Biochemist: Which surface of peptide-methionine (S)-S-oxide reductase does this minibinder cover?

The target sequence is: MNESHQRIAFGGSCYWCMEAVFQSLLGVEKVEQGFVASHDEHHAETDFSEAVIVHFDPVHIPLAVLVEIHLHTHHCTAEHSRRERYRSAVYVFDQQQSIDAQRILAERQADFDAPLVTRVLPFAAFRPSEQQYHDYFYRNPQRPFCERWIAPKLRVLLQKFSQQTDQQRLKQAGIDTSGKQRQDTEQR

The starting binder is: MKSFEEILREFLEDLAELFEAFGPPPARALARGDDAHLEARAMRRHLEMVFDDFVEEVREWLRRARQ

Backbone model:
């Protein structure tokens, strides 16, 4: 059952937002919300930063799709450099994932008009956030934060990644594509 | 286009939600130190995100109001 199970971690937006995005995907078995540290010898930011660990079945959802979804659901380019406060990263658990993640980021650069700032970093440690912050979106999707900040990202899933998205779960949470024409302001 | 009143209302609603959600750290987290400072940093990052968005919306409102 877990023979093909893998983990990957992501940073780049608030952990409530990332949690909701990955919890809404088919093939994702569990999302752990918290903080990840890395030990990048030649770059800054080895300290803990908001992140999620995504547990997934690569037969049902490949790493490349998870990375692509991440890039399209947070501010990942130099275009937003000074306004973005979160470390944009893919945290990898072994060397093969590092090779794969670097290749995927290079391929996905074509989706963006500005250079990607997302870094491939080794996973070093995880600290879970307090229980009260877990499942923030799905516990109450009607909170203003969920409607203004999380829902636009979930609409990106419905628009661009519908085949990988648990559409019934999103519908039950009140997420649909009816607000499509106003999404420029909602995503920002 | 959003009115200035709507922009401000949304900002205040986001702030109120963040203060309610993060609140004072639990006493146990404060006693542990490391986790308390991570939670405080998470709150600060969420506040910064909401504030940056508010500033951008005000700038856009001002730009459109002057044209």
């Amino acid at each position: 059952m877990n023979e093909s199970h893998q983990r990957i971690a992501f940073g780049g937006s608030c952990y409530w937002c990332m949690e909701a995005v990955f919890q809404s995907l088919l093939g994702v078995e569990k999302v752990e919300q918290g903080f990840v540290a890395s030990h990048d010898e030649h770059h800054a930011e080895t300290d803990f930063s908001e992140a999620v660990i995504v547990h997934f079945d690569p037969v049902h959802i490949p790493l490349a799709v998870l990375v692509e979804i991440h890039l399209h659901t947070h501010h990942c380019t130099a275009e937003h450099s000074r306004r973005e406060r979160y470390r944009s990263a893919v945290y990898v658990f072994d060397q093969q994932q590092s090779i794969d993640a670097q290749r995927i980021l290079a391929e996905r650069q074509a989706d963006f008009d500005a250079p990607l700032v997302t870094r491939v970093l080794p996973f070093a440690a995880f600290r879970p956030s307090e229980q009260q912050y877990h499942d923030y979106f799905y516990r109450n999707p009607q909170r203003p934060f969920c409607e203004r900040w999380i829902a636009p990202k979930l609409r990106v899933l419905l628009q661009k990644f519908s085949q990988q998205t648990d559409q019934q779960r999103l519908k039950q949470a009140g997420i649909d594509t009816s607000g499509k024409q106003r999404q420029d302001t909602e995503q920002r | 286009m959003k009115s200035f009143e709507e922009i401000l209302r949304e900002f205040l609603e986001d702030l109120a939600e963040l203060f309610e959600a993060f609140g004072p750290p639990p006493a146990r987290a404060l006693a542990r130190g490391d986790d308390a400072h991570l939670e405080a940093r998470a709150m600060r990052r969420h506040l910064e995100m909401v504030f940056d968005d508010f500033v951008e919306e005000v700038r856009e409102w001002l730009r459109r109001a002057r044209q």

Structural biologist: Its first and third helices cover an aromatic patch, including the target's Trp16, Phe35, Tyr133, Phe145 and Trp149, with charged residues such as Glu50, Glu130 and Arg148 nearby. Every structure and binding outcome here is computed, not measured.

Biochemist: Each step mutates the incumbent, the best binder so far. What does His46→Arg do, in the third helix?

Structural biologist: The histidine rests against the target's Cys14, Tyr15, Trp16 and Phe145. Predicted binding is improved, making this the incumbent. Arginine keeps Cys14 and Trp16 and forms a salt bridge with the target's Glu50, so its reach and positive charge probably help.

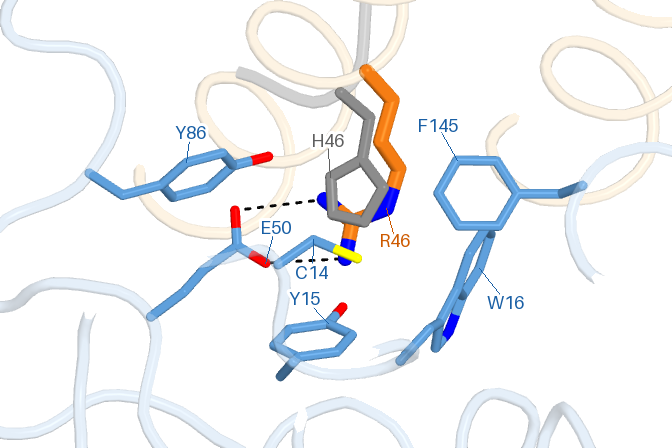
His46→Arg near the target's Cys14, Trp16 and Glu50, with the old side chain gray, the new one orange and target residues blue. Dashes in these pictures mark polar contacts in a single prediction; the description keeps to bonds found in a majority of the models.

Biochemist: And Asp53→Tyr, further along that helix?

Structural biologist: The aspartate lies against the target's Trp149. The mutation is predicted to be tolerated, without displacing the incumbent. Tyrosine touches the target's Arg148 as well, but the extra contact brings no clear gain.

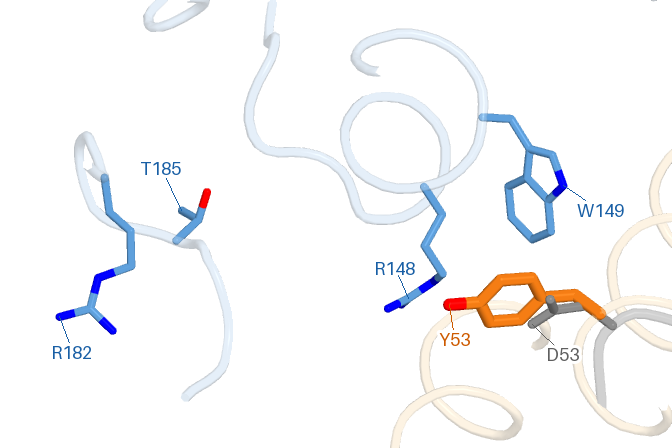
Asp53→Tyr beside the target's Arg148 and Trp149.

Biochemist: What about Glu39→Tyr, also in the third helix?

Structural biologist: The glutamate hydrogen-bonds to the target's Tyr15 and Glu130 backbone and contacts Phe35, Ser129 and Tyr133, despite Glu130's like charge. Predicted binding is far weaker. The binder shifts, leaving the tyrosine against the target's Pro144, so the original contacts at this position are lost.

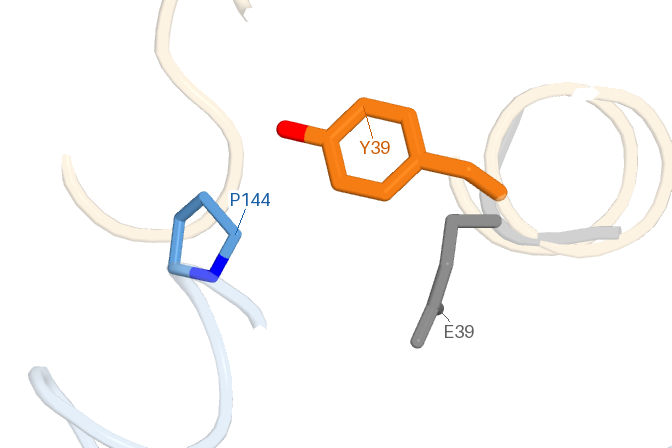
Glu39→Tyr and the target's Pro144, with the earlier binder superposed on the variant's pose.

Biochemist: How does Asp53→Ile fare?

Structural biologist: Again the aspartate's partner is the target's Trp149. The modelled interface deteriorates. Isoleucine still touches that ring, and the contacts don't readily explain the loss; being hydrophobic is apparently not enough here.

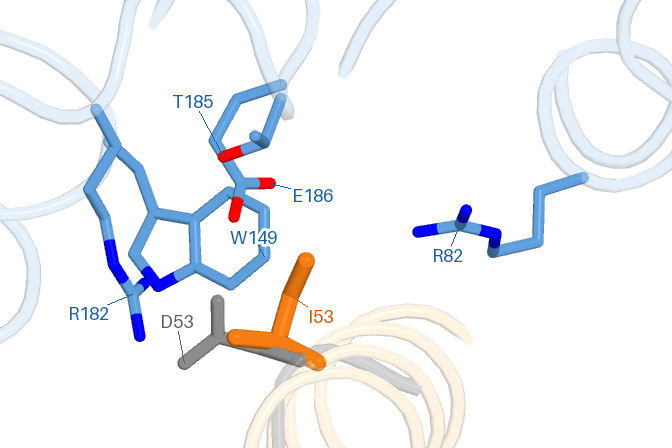
Asp53→Ile near the target's Arg82 and Trp149.

Biochemist: Suppose Leu12→Arg accompanies Glu39→Tyr?

Structural biologist: Leu12, in the first helix, has no lasting target contact, while Glu39 holds its polar network. Predicted binding is greatly reduced. Arg12 finds no steady partner either, and Tyr39 engages only the target's Tyr133. The lost network may matter, though the mutations' shares are uncertain.

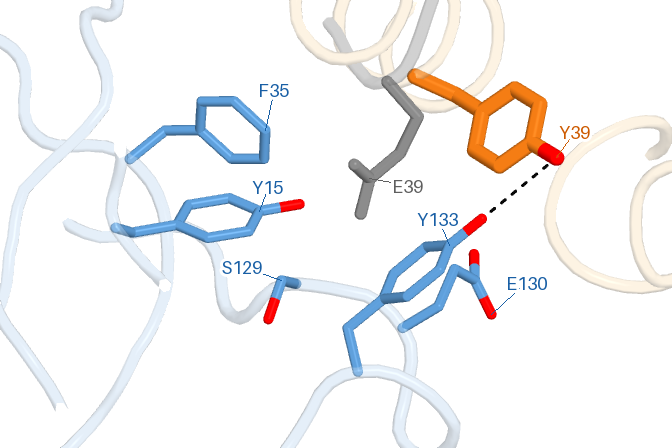
Glu39→Tyr among the target's Tyr15, Glu130 and Tyr133.

Biochemist: What happens with Glu39→Leu and Met49→Leu?

Structural biologist: Glu39 bonds to the target's Tyr15 and Glu130; Met49, in the same helix, touches the target's Arg85, Tyr86, Phe145 and Trp149. The pair is predicted to be severely damaging. No reliable binding arrangement emerges, so neither leucine can be singled out.

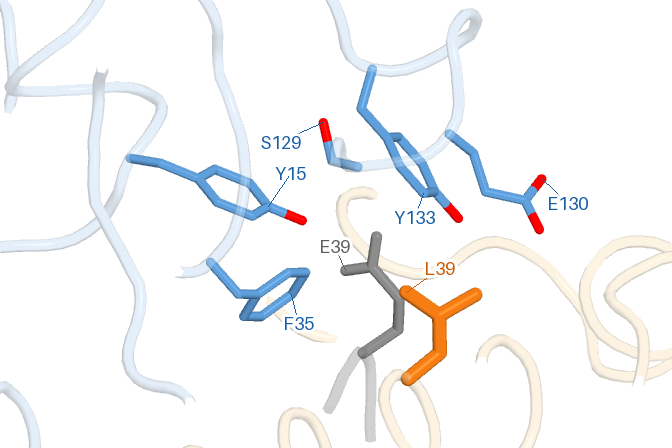
Glu39→Leu with the target's Tyr15, Phe35 and Glu130.

Biochemist: And Ala21→Val together with Leu38→Ile?

Structural biologist: Ala21, in the first helix, touches the target's Trp16 and makes a backbone hydrogen bond to Tyr133. Leu38, in the third, meets the target's Phe35, Phe48 and Arg127. Predicted binding is essentially unchanged, so the incumbent stays. Valine contacts Trp16, Tyr133 and Tyr136, while isoleucine keeps leucine's partners, as might be expected of a similar side chain.

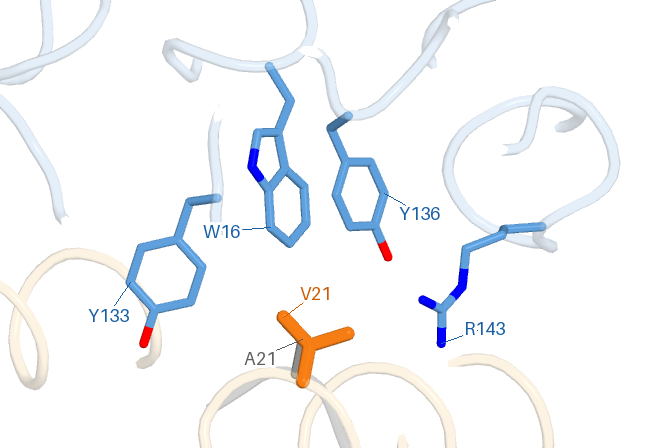
Ala21→Val beside the target's Trp16, Tyr133 and Tyr136.

Biochemist: What does Ala42→Met do?

Structural biologist: This third-helix alanine sits against the target's Phe35 and Glu50. The modelled interface deteriorates sharply, with no dependable placement of the binder. Methionine is probably too large where the helix lies so close to the target.

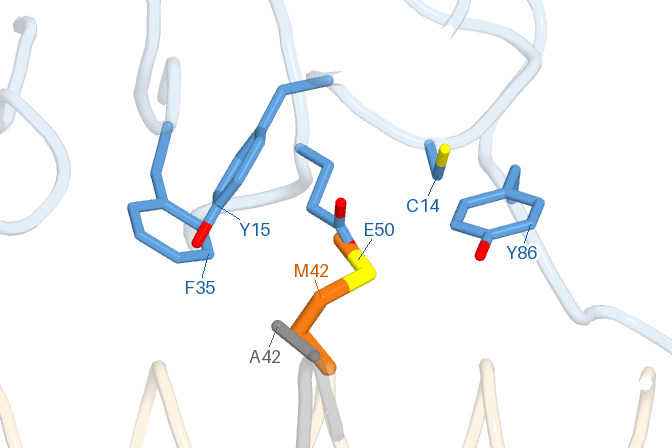
Ala42→Met superposed on the earlier design's pose, near the target's Phe35 and Glu50.

Biochemist: How about Ala21→Met?

Structural biologist: That alanine's partners are the target's Trp16 and Tyr133. Predicted binding holds level, and the incumbent remains. Methionine also reaches the target's Tyr136 and adds a backbone hydrogen bond to Gln132. This position seems to have spare room, with little reward for filling it.

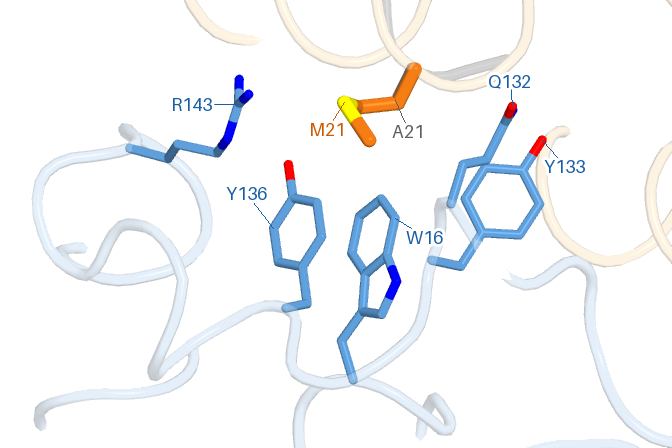
Ala21→Met near the target's Trp16, Gln132, Tyr133 and Tyr136.

Biochemist: What comes of Phe22→His with Glu39→Lys?

Structural biologist: Phe22, in the first helix, leans on the target's Trp16 and Tyr133, and Glu39 sits near the target's negative Glu130. Predicted binding is much weaker. Lysine forms a salt bridge with Glu130 but loses glutamate's other partners, while histidine only grazes Gln132 and Tyr133. Either loss could outweigh the better charge match.

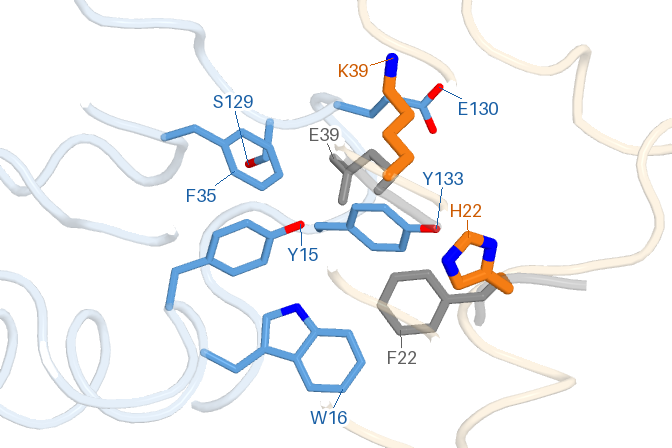
Glu39→Lys and Phe22→His with the target's Trp16, Glu130 and Tyr133.

Biochemist: And Glu39→Phe plus Arg45→His?

Structural biologist: Glu39 has its usual hydrogen bonds; Arg45, in the third helix, bonds to the target's Arg85 backbone and touches Tyr86. These mutations are predicted to be highly damaging. The binder's position becomes uncertain, leaving no trustworthy contacts to explain why.

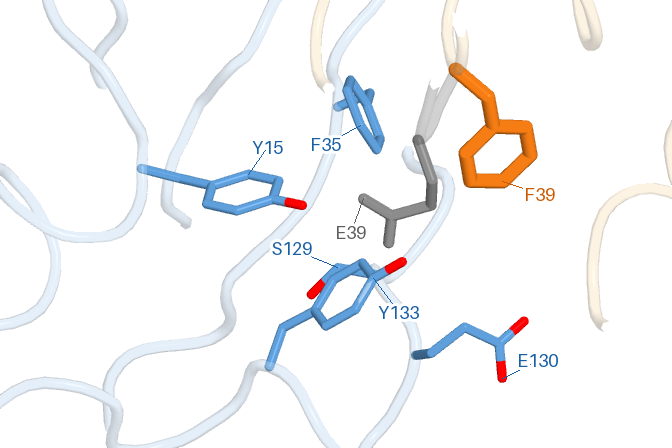
Glu39→Phe among the target's Tyr15, Phe35 and Tyr133.

Biochemist: What about Glu39→Gln with Met49→Arg?

Structural biologist: Glu39 bonds to the target's Tyr15 and Glu130, and Met49 rests on aromatics including the target's Phe145 and Trp149. Predicted binding is drastically reduced, and no convincing docked arrangement appears. Glutamine preserves shape but removes a charge, while arginine adds one beside the target's Arg85; either could be responsible.

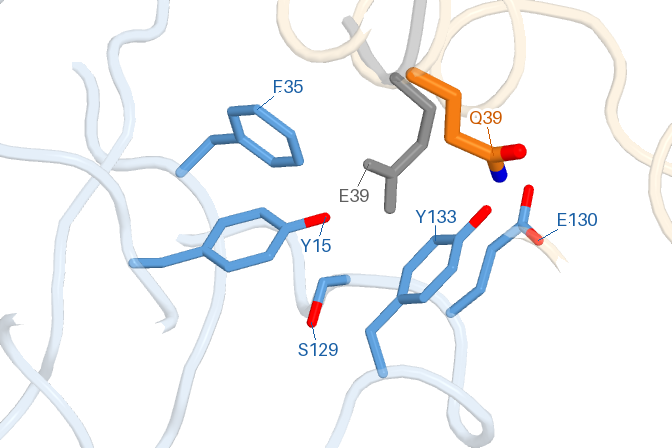
Glu39→Gln superposed on the earlier design's pose, near the target's Tyr15 and Glu130.

Biochemist: What if Glu39→Tyr is combined with Asp53→Tyr?

Structural biologist: Glu39 sits among the target's Tyr15, Phe35, Glu130 and Tyr133, and Asp53 against Trp149. The combination is predicted to be advantageous, and both tyrosines join Arg46 in the new incumbent. Tyr39 keeps glutamate's contacts, including the Glu130 backbone bond, but gives up the Tyr15 bond and the charge repulsion. Tyr53 lies against Arg148 and Trp149. Neither helps alone in the predictions. Perhaps Tyr53 steadies an arrangement in which Tyr39 fits, but that is an inference.

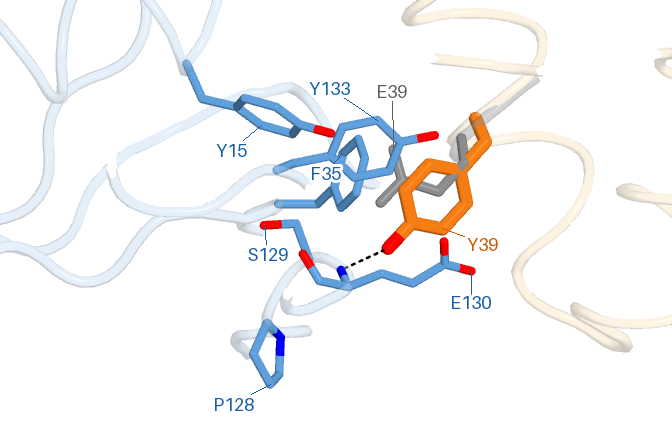
Glu39→Tyr among the target's Phe35, Ser129, Glu130 and Tyr133.

Biochemist: From there, what do Asp14→Leu and Met49→Val do?

Structural biologist: Asp14, in the first helix, forms a salt bridge with the target's Arg148 and touches Trp149; Met49 contacts the target's Phe145 and Trp149. Predicted binding is about the same, so neither is kept. Leucine meets the target's Pro144, Phe145 and Trp149, while valine retains only Trp149. The new hydrophobic contacts may offset lost salt bridges to Arg148, including those from the binder's Glu10 and Glu13.

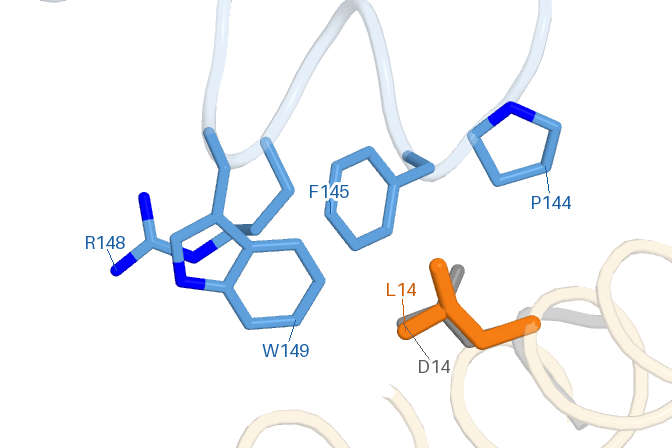
Asp14→Leu near the target's Pro144, Phe145, Arg148 and Trp149.

Biochemist: And Arg45→Lys?

Structural biologist: In this incumbent, Arg45 bonds to the target's Ser13 backbone, pairs with Glu50 and touches Cys14 and Tyr86. The swap is predicted to be tolerated but is not adopted. Lysine keeps only Tyr86, suggesting that arginine's other contacts are dispensable here.

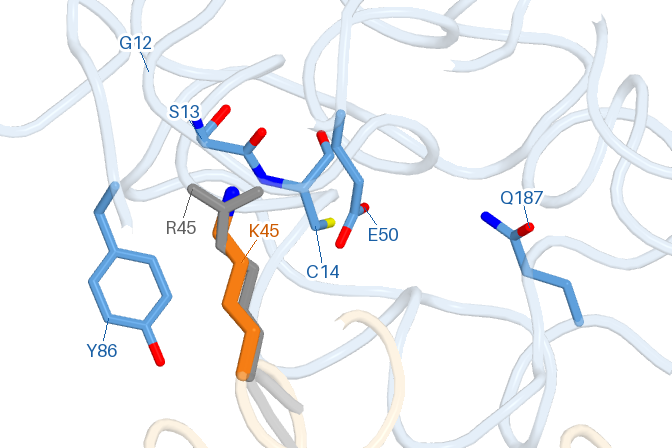
Arg45→Lys near the target's Ser13, Glu50 and Tyr86.

Biochemist: How does Asp14→Leu fare with Pro26→Val?

Structural biologist: Asp14 contacts the target's Arg148 and Trp149, while Pro26, in the second helix, has no persistent target partner. Predicted binding is effectively unchanged, and the incumbent stands. Valine stays out of steady contact, and leucine again trades the salt bridge for packing against Pro144, Phe145 and Trp149, apparently an even exchange.

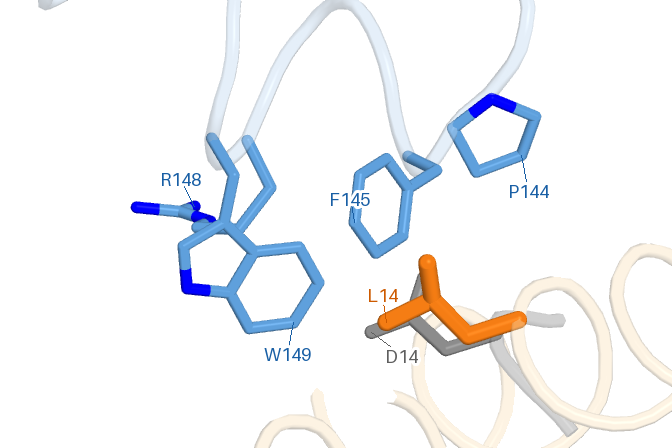
Asp14→Leu beside the target's Phe145, Arg148 and Trp149.

Biochemist: Which design is best overall?

Structural biologist: The one carrying His46→Arg, Glu39→Tyr and Asp53→Tyr. Its predicted binding is far stronger than the starting binder's, and its interface is modelled with confidence.

Its sequence is: MKSFEEILREFLEDLAELFEAFGPPPARALARGDDAHLYARAMRRRLEMVFDYFVEEVREWLRRARQ

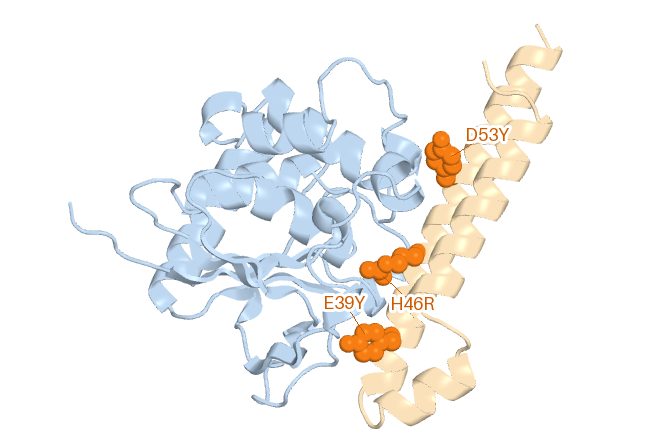
The final complex, with the target pale blue, the binder pale orange and side chains that differ from the start as orange spheres.

Biochemist: So what does this target want from a binder?

Structural biologist: The predictions favor arginine at binder position 46, reaching the target's Glu50, and a small residue at 42. They favor tyrosines at 39 and 53 together, one against the target's Phe35 and Tyr133, the other against Arg148 and Trp149. The binder's Leu18 and Phe22 cover the target's Trp16, and its Met49 covers Phe145 and Trp149. Acidic side chains on the binder's first helix pair with the target's Arg148, although position 14 also accepts leucine in the combinations tried. Position 21 takes alanine, valine or methionine, 38 either leucine or isoleucine, and 45 arginine or lysine.

The predictions argue against methionine at 42, isoleucine at 53, and replacing Glu39 while Asp53 remains: every such Glu39 variant is predicted to bind far more weakly, though most also carry a second mutation.